Engineer: This site on beta-lactamase mixes nonpolar side chains with lysines and acidic residues, mostly on helices. How can a binder cover the oily parts without stranding charged groups away from water? The starting point is a 79-residue minibinder.

Target sequence: MKRIVSIWILLMSLTMTCQTKNSPEKETLVPEFSKILDSLKVKGAVLIYDFSKKTYYSNDFSWAKKGNIPASTFKIPNSIIALETGVIKNDSAIFKWNGEQRWNKKWEQDLTFKEAFQFSCVPCYQEVARKIGVERMKTYLKKINYKEMIFDSSTIDNFWLEGESKITQTQQIQFLKRFYFSELPISKRTESIVKNILLIEKTDAYTLSGKTGLSVKNEWYNGWFVGYFEAKNKVYFFATNLEPIKKEAYNDEFLSARIMATKTAFKTLKNLK

Starting binder: MDFEELFDAIEKAKSMEDALEFAIKLLEESEDVEEDYELGYAALIYYYLKNPEVSKEEFYEKAEEFTKRFREVRERLRR

This is the structural model for those sequences.
């Protein structure tokens, strides 16, 4: 009897070990992120994926799984598709200003490809989307598995700014992870150019890459900051999605809060034990 | 200064008032007051997170004082 019981215990241990080898990615609640958002007088979620630990960190996973209009975060797949279709030929491309007034004065000039991305030049990227066209846009969005975009010929140049197109914080991270690790079916040339365009900061200690976004629907603002952070041979993916605590709370501090929340959240994670 | 350097420096602050004085000095010596406002505010948040004895009311009082100083410095530079 003791020998049979010992064998049974060993077999059960092996079975449990095998069953846990394929566990899904972990979700770890970080209440400190809510304290950051409260400090900035915003609501929403910070979502960070630590690739080495295969773990998502957030203050609110329900918010992180809610779809929002991508706004200017769509410039990431739009740039990829533009390069893959040849609408943008290379990293030396120039967006010519035709002399028309634009509501952002930074757009009232000729812009390099990187500048158009960094200044979030809406008319530049509307022209890109029109040149790509509906059929190629649908084909390439499916090819790179960038889902939930809803558009037709009448909305080809506006579908990421308003309407029913949505993406979640989780989906943003999953797309950025596939992009970072060369898992999209795109050329190495496109990958290299877009990685360079995404670069925000590079120091001796870290590299930060990403894109902000801002949308408005019924006078209600929704703000994005999405990207990845590299330090000490590790990579973290992030998607922050915020709203003002009330409609009339939109201001320049809200725009900064998208970046402040993300950077503070990263430092907070690095110092948690 | 980047945000890593700023956060490491703020860990040495002895109080919320000390953290505020550091952030105000950053603004007063600034070449880019909008960027340094963002960095300073993030430093105040980080100090608040690290120091549970600081009340929510004290944090907001100091953060509001910092924002008021930022607006004063910005207005002075525009003239």
């Amino acid at each position: 009897m003791k020998r049979i019981v010992s064998i049974w215990i060993l077999l059960m241990s092996l079975t449990m070990t095998c069953q846990t080898k394929n566990s899904p990615e972990k979700e770890t609640l970080v209440p400190e992120f809510s304290k950051i958002l409260d400090s900035l007088k915003v609501k929403g979620a910070v979502l960070i994926y630590d690739f080495s630990k295969k773990t998502y960190y957030s203050n609110d996973f329900s918010w992180a799984k809610k779809g929002n209009i991508p706004a200017s975060t769509f410039k990431i797949p739009n740039s990829i598709i533009a390069l893959e279709t040849g609408v943008i030929k290379n990293d030396s491309a120039i967006f010519k200003w035709n002399g028309e007034q634009r509501w952002n004065k930074k757009w009232e000039q000729d812009l390099t490809f990187k500048e158009a991305f960094q200044f979030s030049c809406v008319p530049c990227y509307q022209e890109v989307a029109r040149k790509i066209g509906v059929e190629r846009m649908k084909t390439y969005l499916k090819k790179i598995n960038y889902k939930e975009m809803i558009f037709d010929s009448s909305t080809i140049d506006n579908f990421w700014l308003e309407g029913e197109s949505k993406i979640t914080q989780t989906q943003q991270i999953q797309f950025l992870k596939r992009f970072y690790f060369s898992e999209l079916p795109i050329s190495k040339r496109t990958e290299s150019i877009v990685k360079n365009i995404l670069l925000i900061e590079k120091t001796d200690a870290y590299t930060l890459s990403g894109k902000t976004g801002l949308s408005v629907k019924n006078e209600w603002y929704n703000g994005w900051f999405v990207g990845y952070f590299e330090a000490k041979n590790k990579v973290y993916f992030f998607a922050t999605n915020l709203e003002p605590i009330k409609k009339e709370a939109y201001n320049d501090e809200f725009l900064s809060a998208r970046i402040m929340a993300t950077k503070t959240a990263f430092k907070t994670l690095k110092n948690l034990k | 200064m980047d945000f890593e350097e700023l956060f490491d420096a703020i860990e040495k602050a002895k109080s919320m008032e000390d953290a505020l004085e550091f952030a105000i000095k950053l603004l007063e010596e600034s070449e880019d007051v909008e960027e340094d406002y963002e960095l300073g505010y993030a430093a105040l948040i980080y100090y608040y997170l690290k120091n549970p004895e600081v009340s929510k009311e004290e944090f907001y009082e100091k953060a509001e004082e910092f924002t008021k100083r930022f607006r004063e410095v910005r207005e002075r530079l525009r003239r």

Analyst: Every structure and outcome here is a computed prediction, with no experimental measurement behind it. Each variant is built on the best design so far, the reference, and compared with it.

Engineer: Ile45, in binder helix 3, rests against the target's Ile36, Ser39 and Leu40. What does I45Q do?

Analyst: The modelled interaction gets much weaker, and no reliable bound arrangement emerges. A polar amide probably suits this largely nonpolar patch poorly.

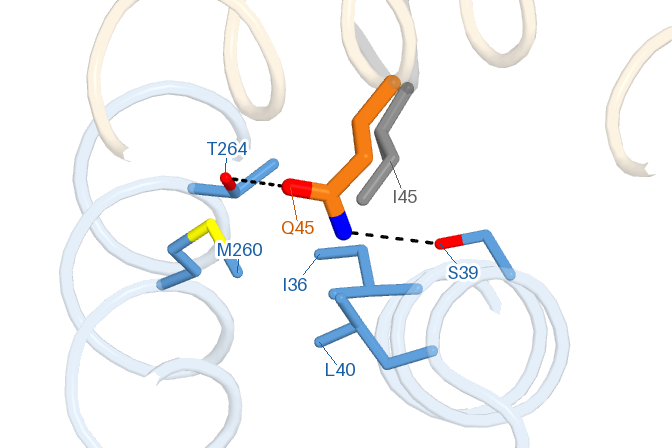
I45Q near target Ile36, Ser39, Leu40, Met260 and Thr264, with the old side chain gray, the new one orange and target residues blue. These views use one predicted model apiece and draw its polar contacts as dashes; the text follows the consensus of the predictions, so the two can differ.

Engineer: Phe3, in binder helix 1, meets target Tyr206, Phe229 and Lys263. What about F3V?

Analyst: Predicted binding weakens, and the binder's placement becomes uncertain. Valine likely lacks the reach and flat surface to engage those aromatic rings.

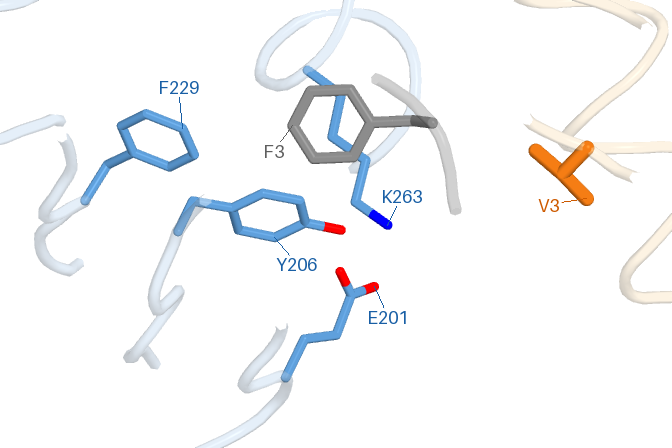
F3V laid onto the earlier design's pose, with target Glu201, Tyr206, Phe229 and Lys263.

Engineer: Y41N replaces a helix 3 tyrosine that touches target Leu40 and Met260 and hydrogen-bonds to the Ser39 backbone.

Analyst: The result is a far weaker modelled interaction, with no dependable pose. Asparagine can form hydrogen bonds, but is probably too short and polar to span that surface.

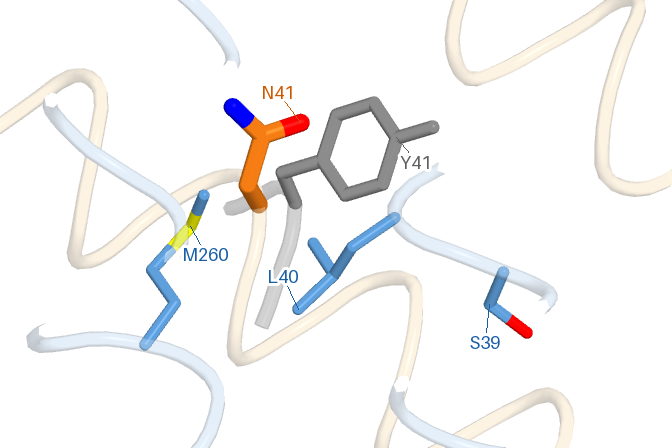
Y41N beside target Ser39, Leu40 and Met260.

Engineer: Binder Arg71, in helix 4, forms a salt bridge with target Glu253. How does R71A fare?

Analyst: Predicted strength is essentially unchanged, so the starting design remains the reference. Ala71 has no lasting target contact, while binder Ala42 gains one with target Met260. The salt bridge may contribute little because water competes for its charges.

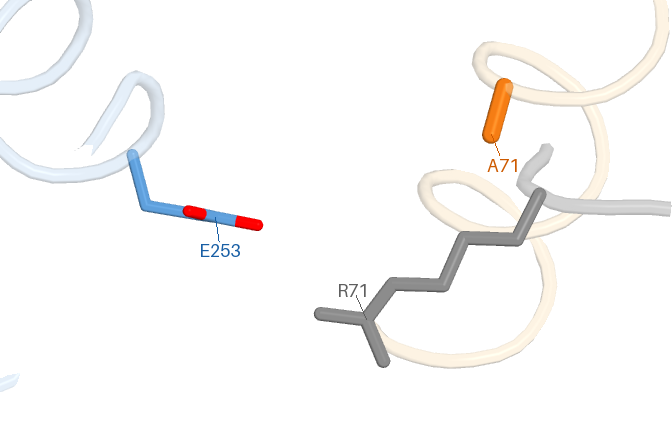
R71A with target Glu253.

Engineer: Binder Leu39, in helix 3, has no consistent contact with the target. And L39N?

Analyst: The modelled interaction gets much stronger, making this the reference. Asn39 hydrogen-bonds to target Lys263, while binder Phe3 and Ala42 pick up target Phe266 and Met260, respectively. Giving the lysine a polar partner plausibly helps the surrounding surfaces settle together.

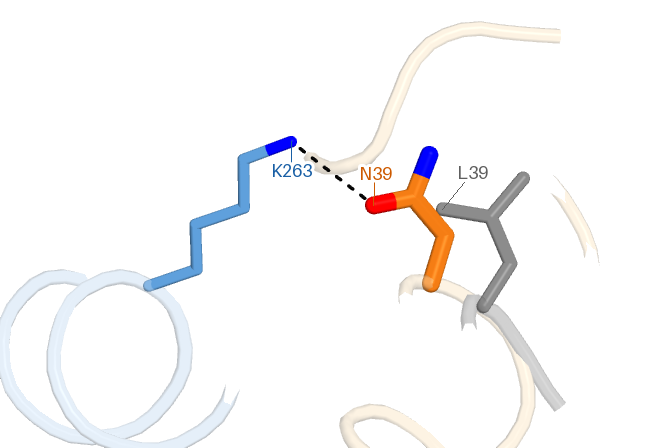
L39N with target Lys263.

Engineer: F3D/R71P changes both Phe3, now against target Tyr206, Phe229, Lys263 and Phe266, and Arg71, paired with target Glu253.

Analyst: Computed binding is far weaker, and the binder cannot be placed with confidence. Aspartate would bring charge into an aromatic patch, and proline may disrupt helix 4, but their effects cannot be separated here.

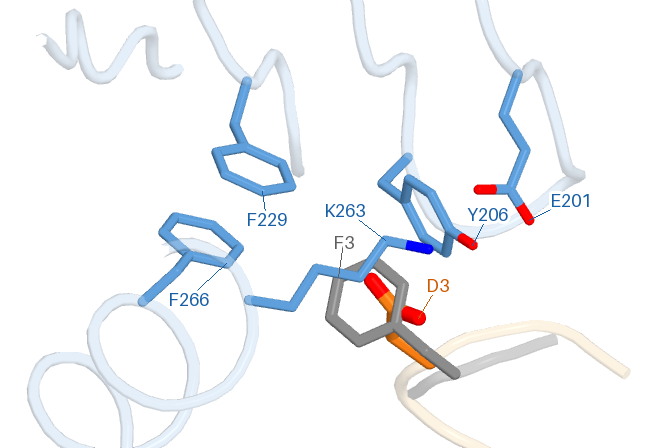
F3D laid onto the earlier design's pose, with target Glu201, Tyr206, Phe229, Lys263 and Phe266.

Engineer: Binder Asp2, in a loop, touches target Thr203 and Tyr206, and Tyr48 in helix 3 leans on target Lys35. What follows from D2Q/Y48P?

Analyst: A much weaker interaction is predicted. Gln2 keeps Thr203 and hydrogen-bonds to the backbone of target Asp204, but Pro48 makes no stable contact. Binder Phe3 loses target Phe229 and Phe266, and binder Glu4 trades its salt bridge with target Lys270 for contact with Ala205. Proline may distort helix 3, though either replacement could contribute.

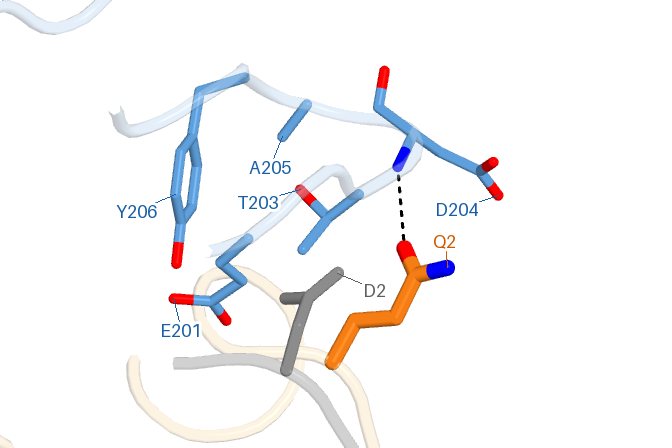
D2Q among target Glu201, Thr203, Asp204, Ala205 and Tyr206.

Engineer: In the reference, binder Tyr41 lies across target Leu40 and Met260. What does Y41L give?

Analyst: It greatly weakens the modelled interaction. Leu41 retains only Met260, while binder Phe3 loses target Phe266 and binder Tyr37 loses Met260. Since both asparagine and leucine fall short, the ring's size and shape probably matter beyond simple hydrophobicity.

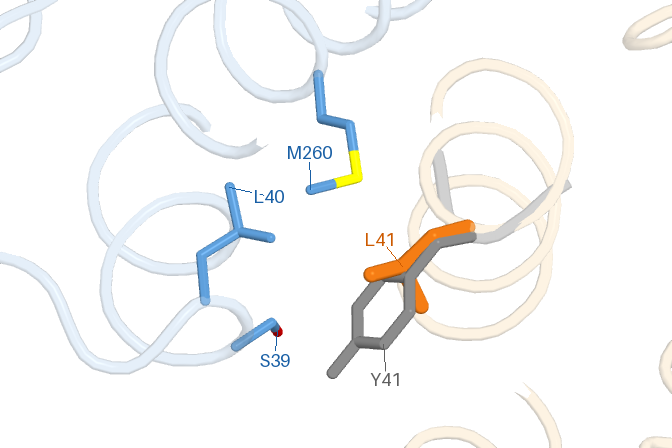
Y41L beside target Ser39, Leu40 and Met260.

Engineer: F3L/E11P alters helix 1, where Phe3 meets the target's aromatic patch and Glu11 only grazes target Asn271.

Analyst: Together they weaken predicted binding. Leu3 keeps target Tyr206 and Lys263 but loses Phe229 and Phe266, and Pro11 has no regular partner. Among other shifts, binder Glu38 loses its hydrogen bond to target Ser256. A smaller side chain, a proline-strained helix or both could be responsible.

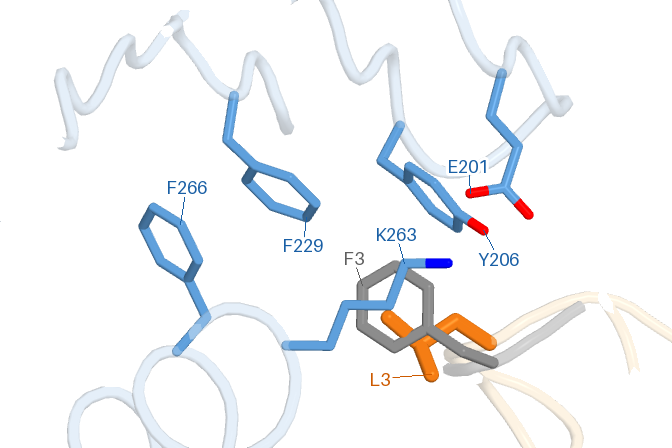
F3L with target Glu201, Tyr206, Phe229, Lys263 and Phe266.

Engineer: Binder Tyr60, in helix 4, touches target Ser39 and Lys41 and hydrogen-bonds to the Asp38 backbone. What happens with Y60F?

Analyst: The modelled interaction strengthens, and this variant becomes the reference. Phe60 gives up the hydrogen bond but stays against Ser39 and Lys41. Perhaps that bond does not repay the cost of taking the hydroxyl out of water.

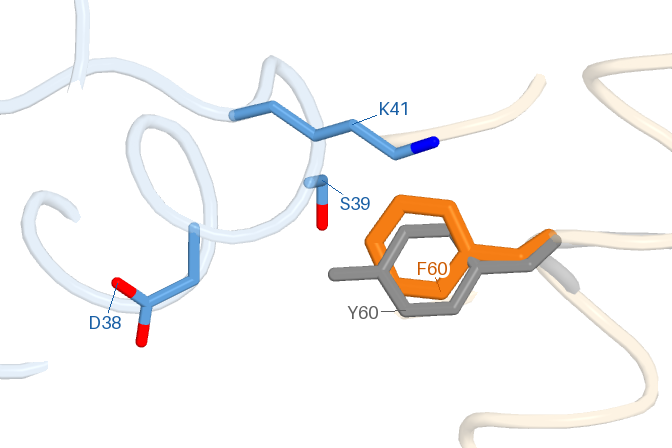
Y60F near target Asp38, Ser39 and Lys41.

Engineer: Asp8, in binder helix 1, forms a salt bridge with target Lys267. How about D8F?

Analyst: Binding comes out far weaker in the prediction. Phe8 finds no lasting partner, and binder Phe3, Phe7 and Ala42 lose target Phe229, Thr264 and Met260, respectively. This charge pair may help hold helix 1 in position.

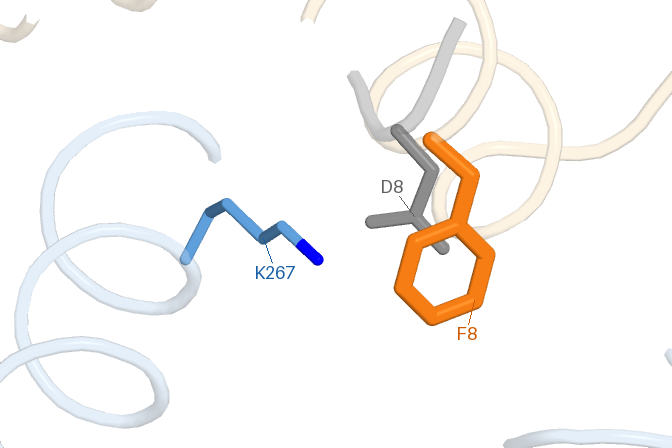
D8F with target Lys267.

Engineer: Binder Phe7, in helix 1, contacts target Thr264 and Lys267. Tyr46, in binder helix 3, also contacts Lys267 and hydrogen-bonds to target Asn271. What does F7L/Y46Q do?

Analyst: The modelled interaction gets much weaker. Leu7 keeps only Lys267. Gln46 touches Thr264 and Lys267 and hydrogen-bonds to target Thr268, Asn271 and the Thr264 backbone. However, binder Asp8 loses its salt bridge, and Asp2 and Phe3 lose target Tyr206 and Phe229, respectively. Added hydrogen bonds apparently cannot make up for removing both rings.

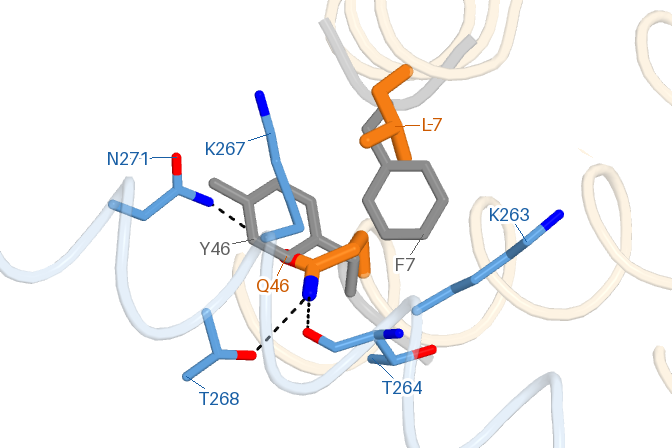
F7L/Y46Q with target Lys263, Thr264, Lys267, Thr268 and Asn271.

Engineer: A13S/M16F changes binder Ala13, in a loop, and Met16, in helix 2. Neither has a persistent target contact.

Analyst: Predicted binding gets stronger, and both replacements join the reference. Ser13 and Phe16 do not engage the target either, so the contacts leave this gain unexplained. An effect on the binder's own fold is possible, but neither replacement can be credited alone.

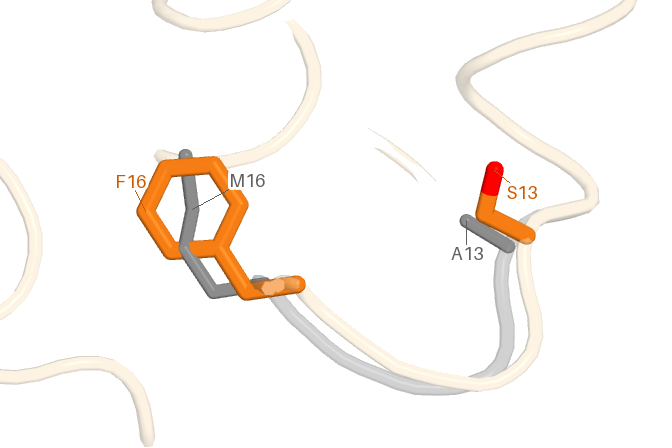
A13S/M16F, with no target residue close enough to be drawn.

Engineer: What about F7L alone, with binder Phe7 still against target Thr264 and Lys267?

Analyst: That weakens the computed interaction. Leu7 holds Lys267 but loses Thr264. Binder Asp2 and Phe3 again lose target Tyr206 and Phe229, and binder Glu4 loses its salt bridge to target Lys270. The ring seems to support this whole stretch of the interface.

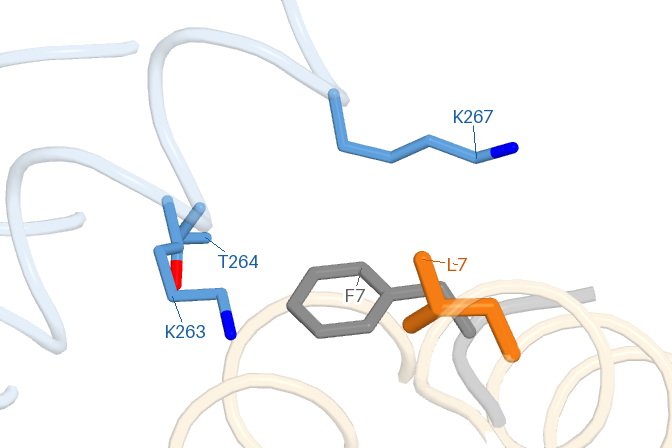
F7L near target Lys263, Thr264 and Lys267.

Engineer: Binder Phe59, in helix 4, sits against target Ser39. What does F59Y change?

Analyst: The modelled interaction stays about as strong, so the reference keeps Phe59. Tyr59 preserves the contact and adds a hydrogen bond to the Ser39 backbone, which may merely replace bonds to water.

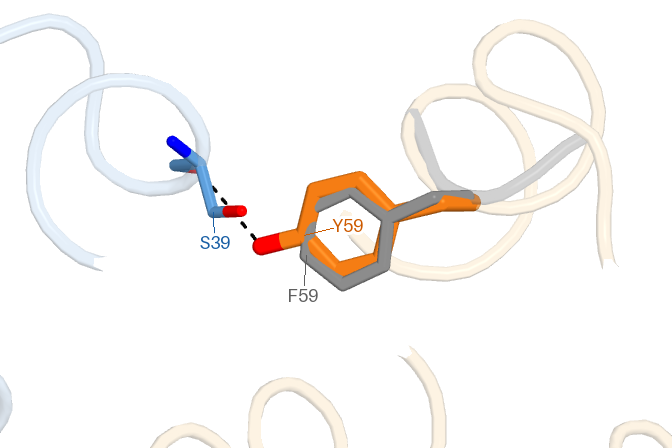
F59Y with target Ser39.

Engineer: Which design comes out best overall?

Analyst: The one carrying A13S/M16F/L39N/Y60F. Its interface is confidently predicted, and its modelled interaction is much stronger than the starting design's.

Final binder: MDFEELFDAIEKSKSFEDALEFAIKLLEESEDVEEDYENGYAALIYYYLKNPEVSKEEFFEKAEEFTKRFREVRERLRR

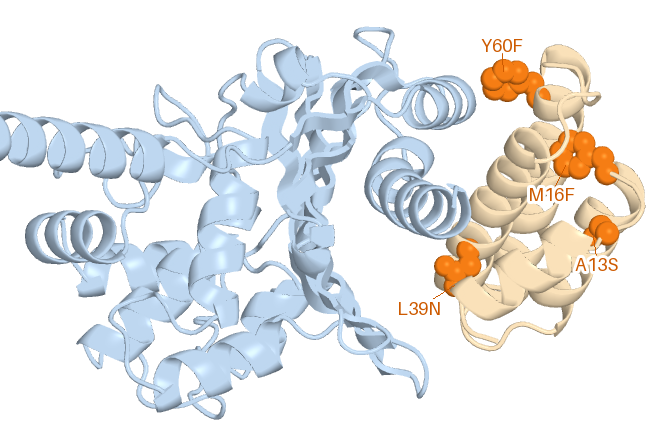
The whole final complex, with the target pale blue, the binder pale orange and the side chains changed by A13S/M16F/L39N/Y60F as orange spheres.

Engineer: So what does this target want from a binder?

Analyst: The predictions favor aromatic and nonpolar side chains on binder helices 1 and 3: Phe3 against target Tyr206, Phe229 and Phe266, Phe7 against Thr264 and Lys267, Tyr41 across Leu40 and Met260, and Ile45 beside Ile36 and Leu40. Binder Tyr46 and Tyr48 are retained too, though their separate contributions are unresolved.

They also favor polar partners for particular lysines, with binder Asn39 at target Lys263 and binder Asp8 at target Lys267. On binder helix 4, phenylalanine is preferred to tyrosine at position 60, either serves at 59, and Arg71 appears dispensable. They argue against shrinking the key rings, making position 45 polar, or trading nonpolar coverage for hydrogen bonds. Prolines within helices also look unfavorable, although that evidence comes only from paired replacements.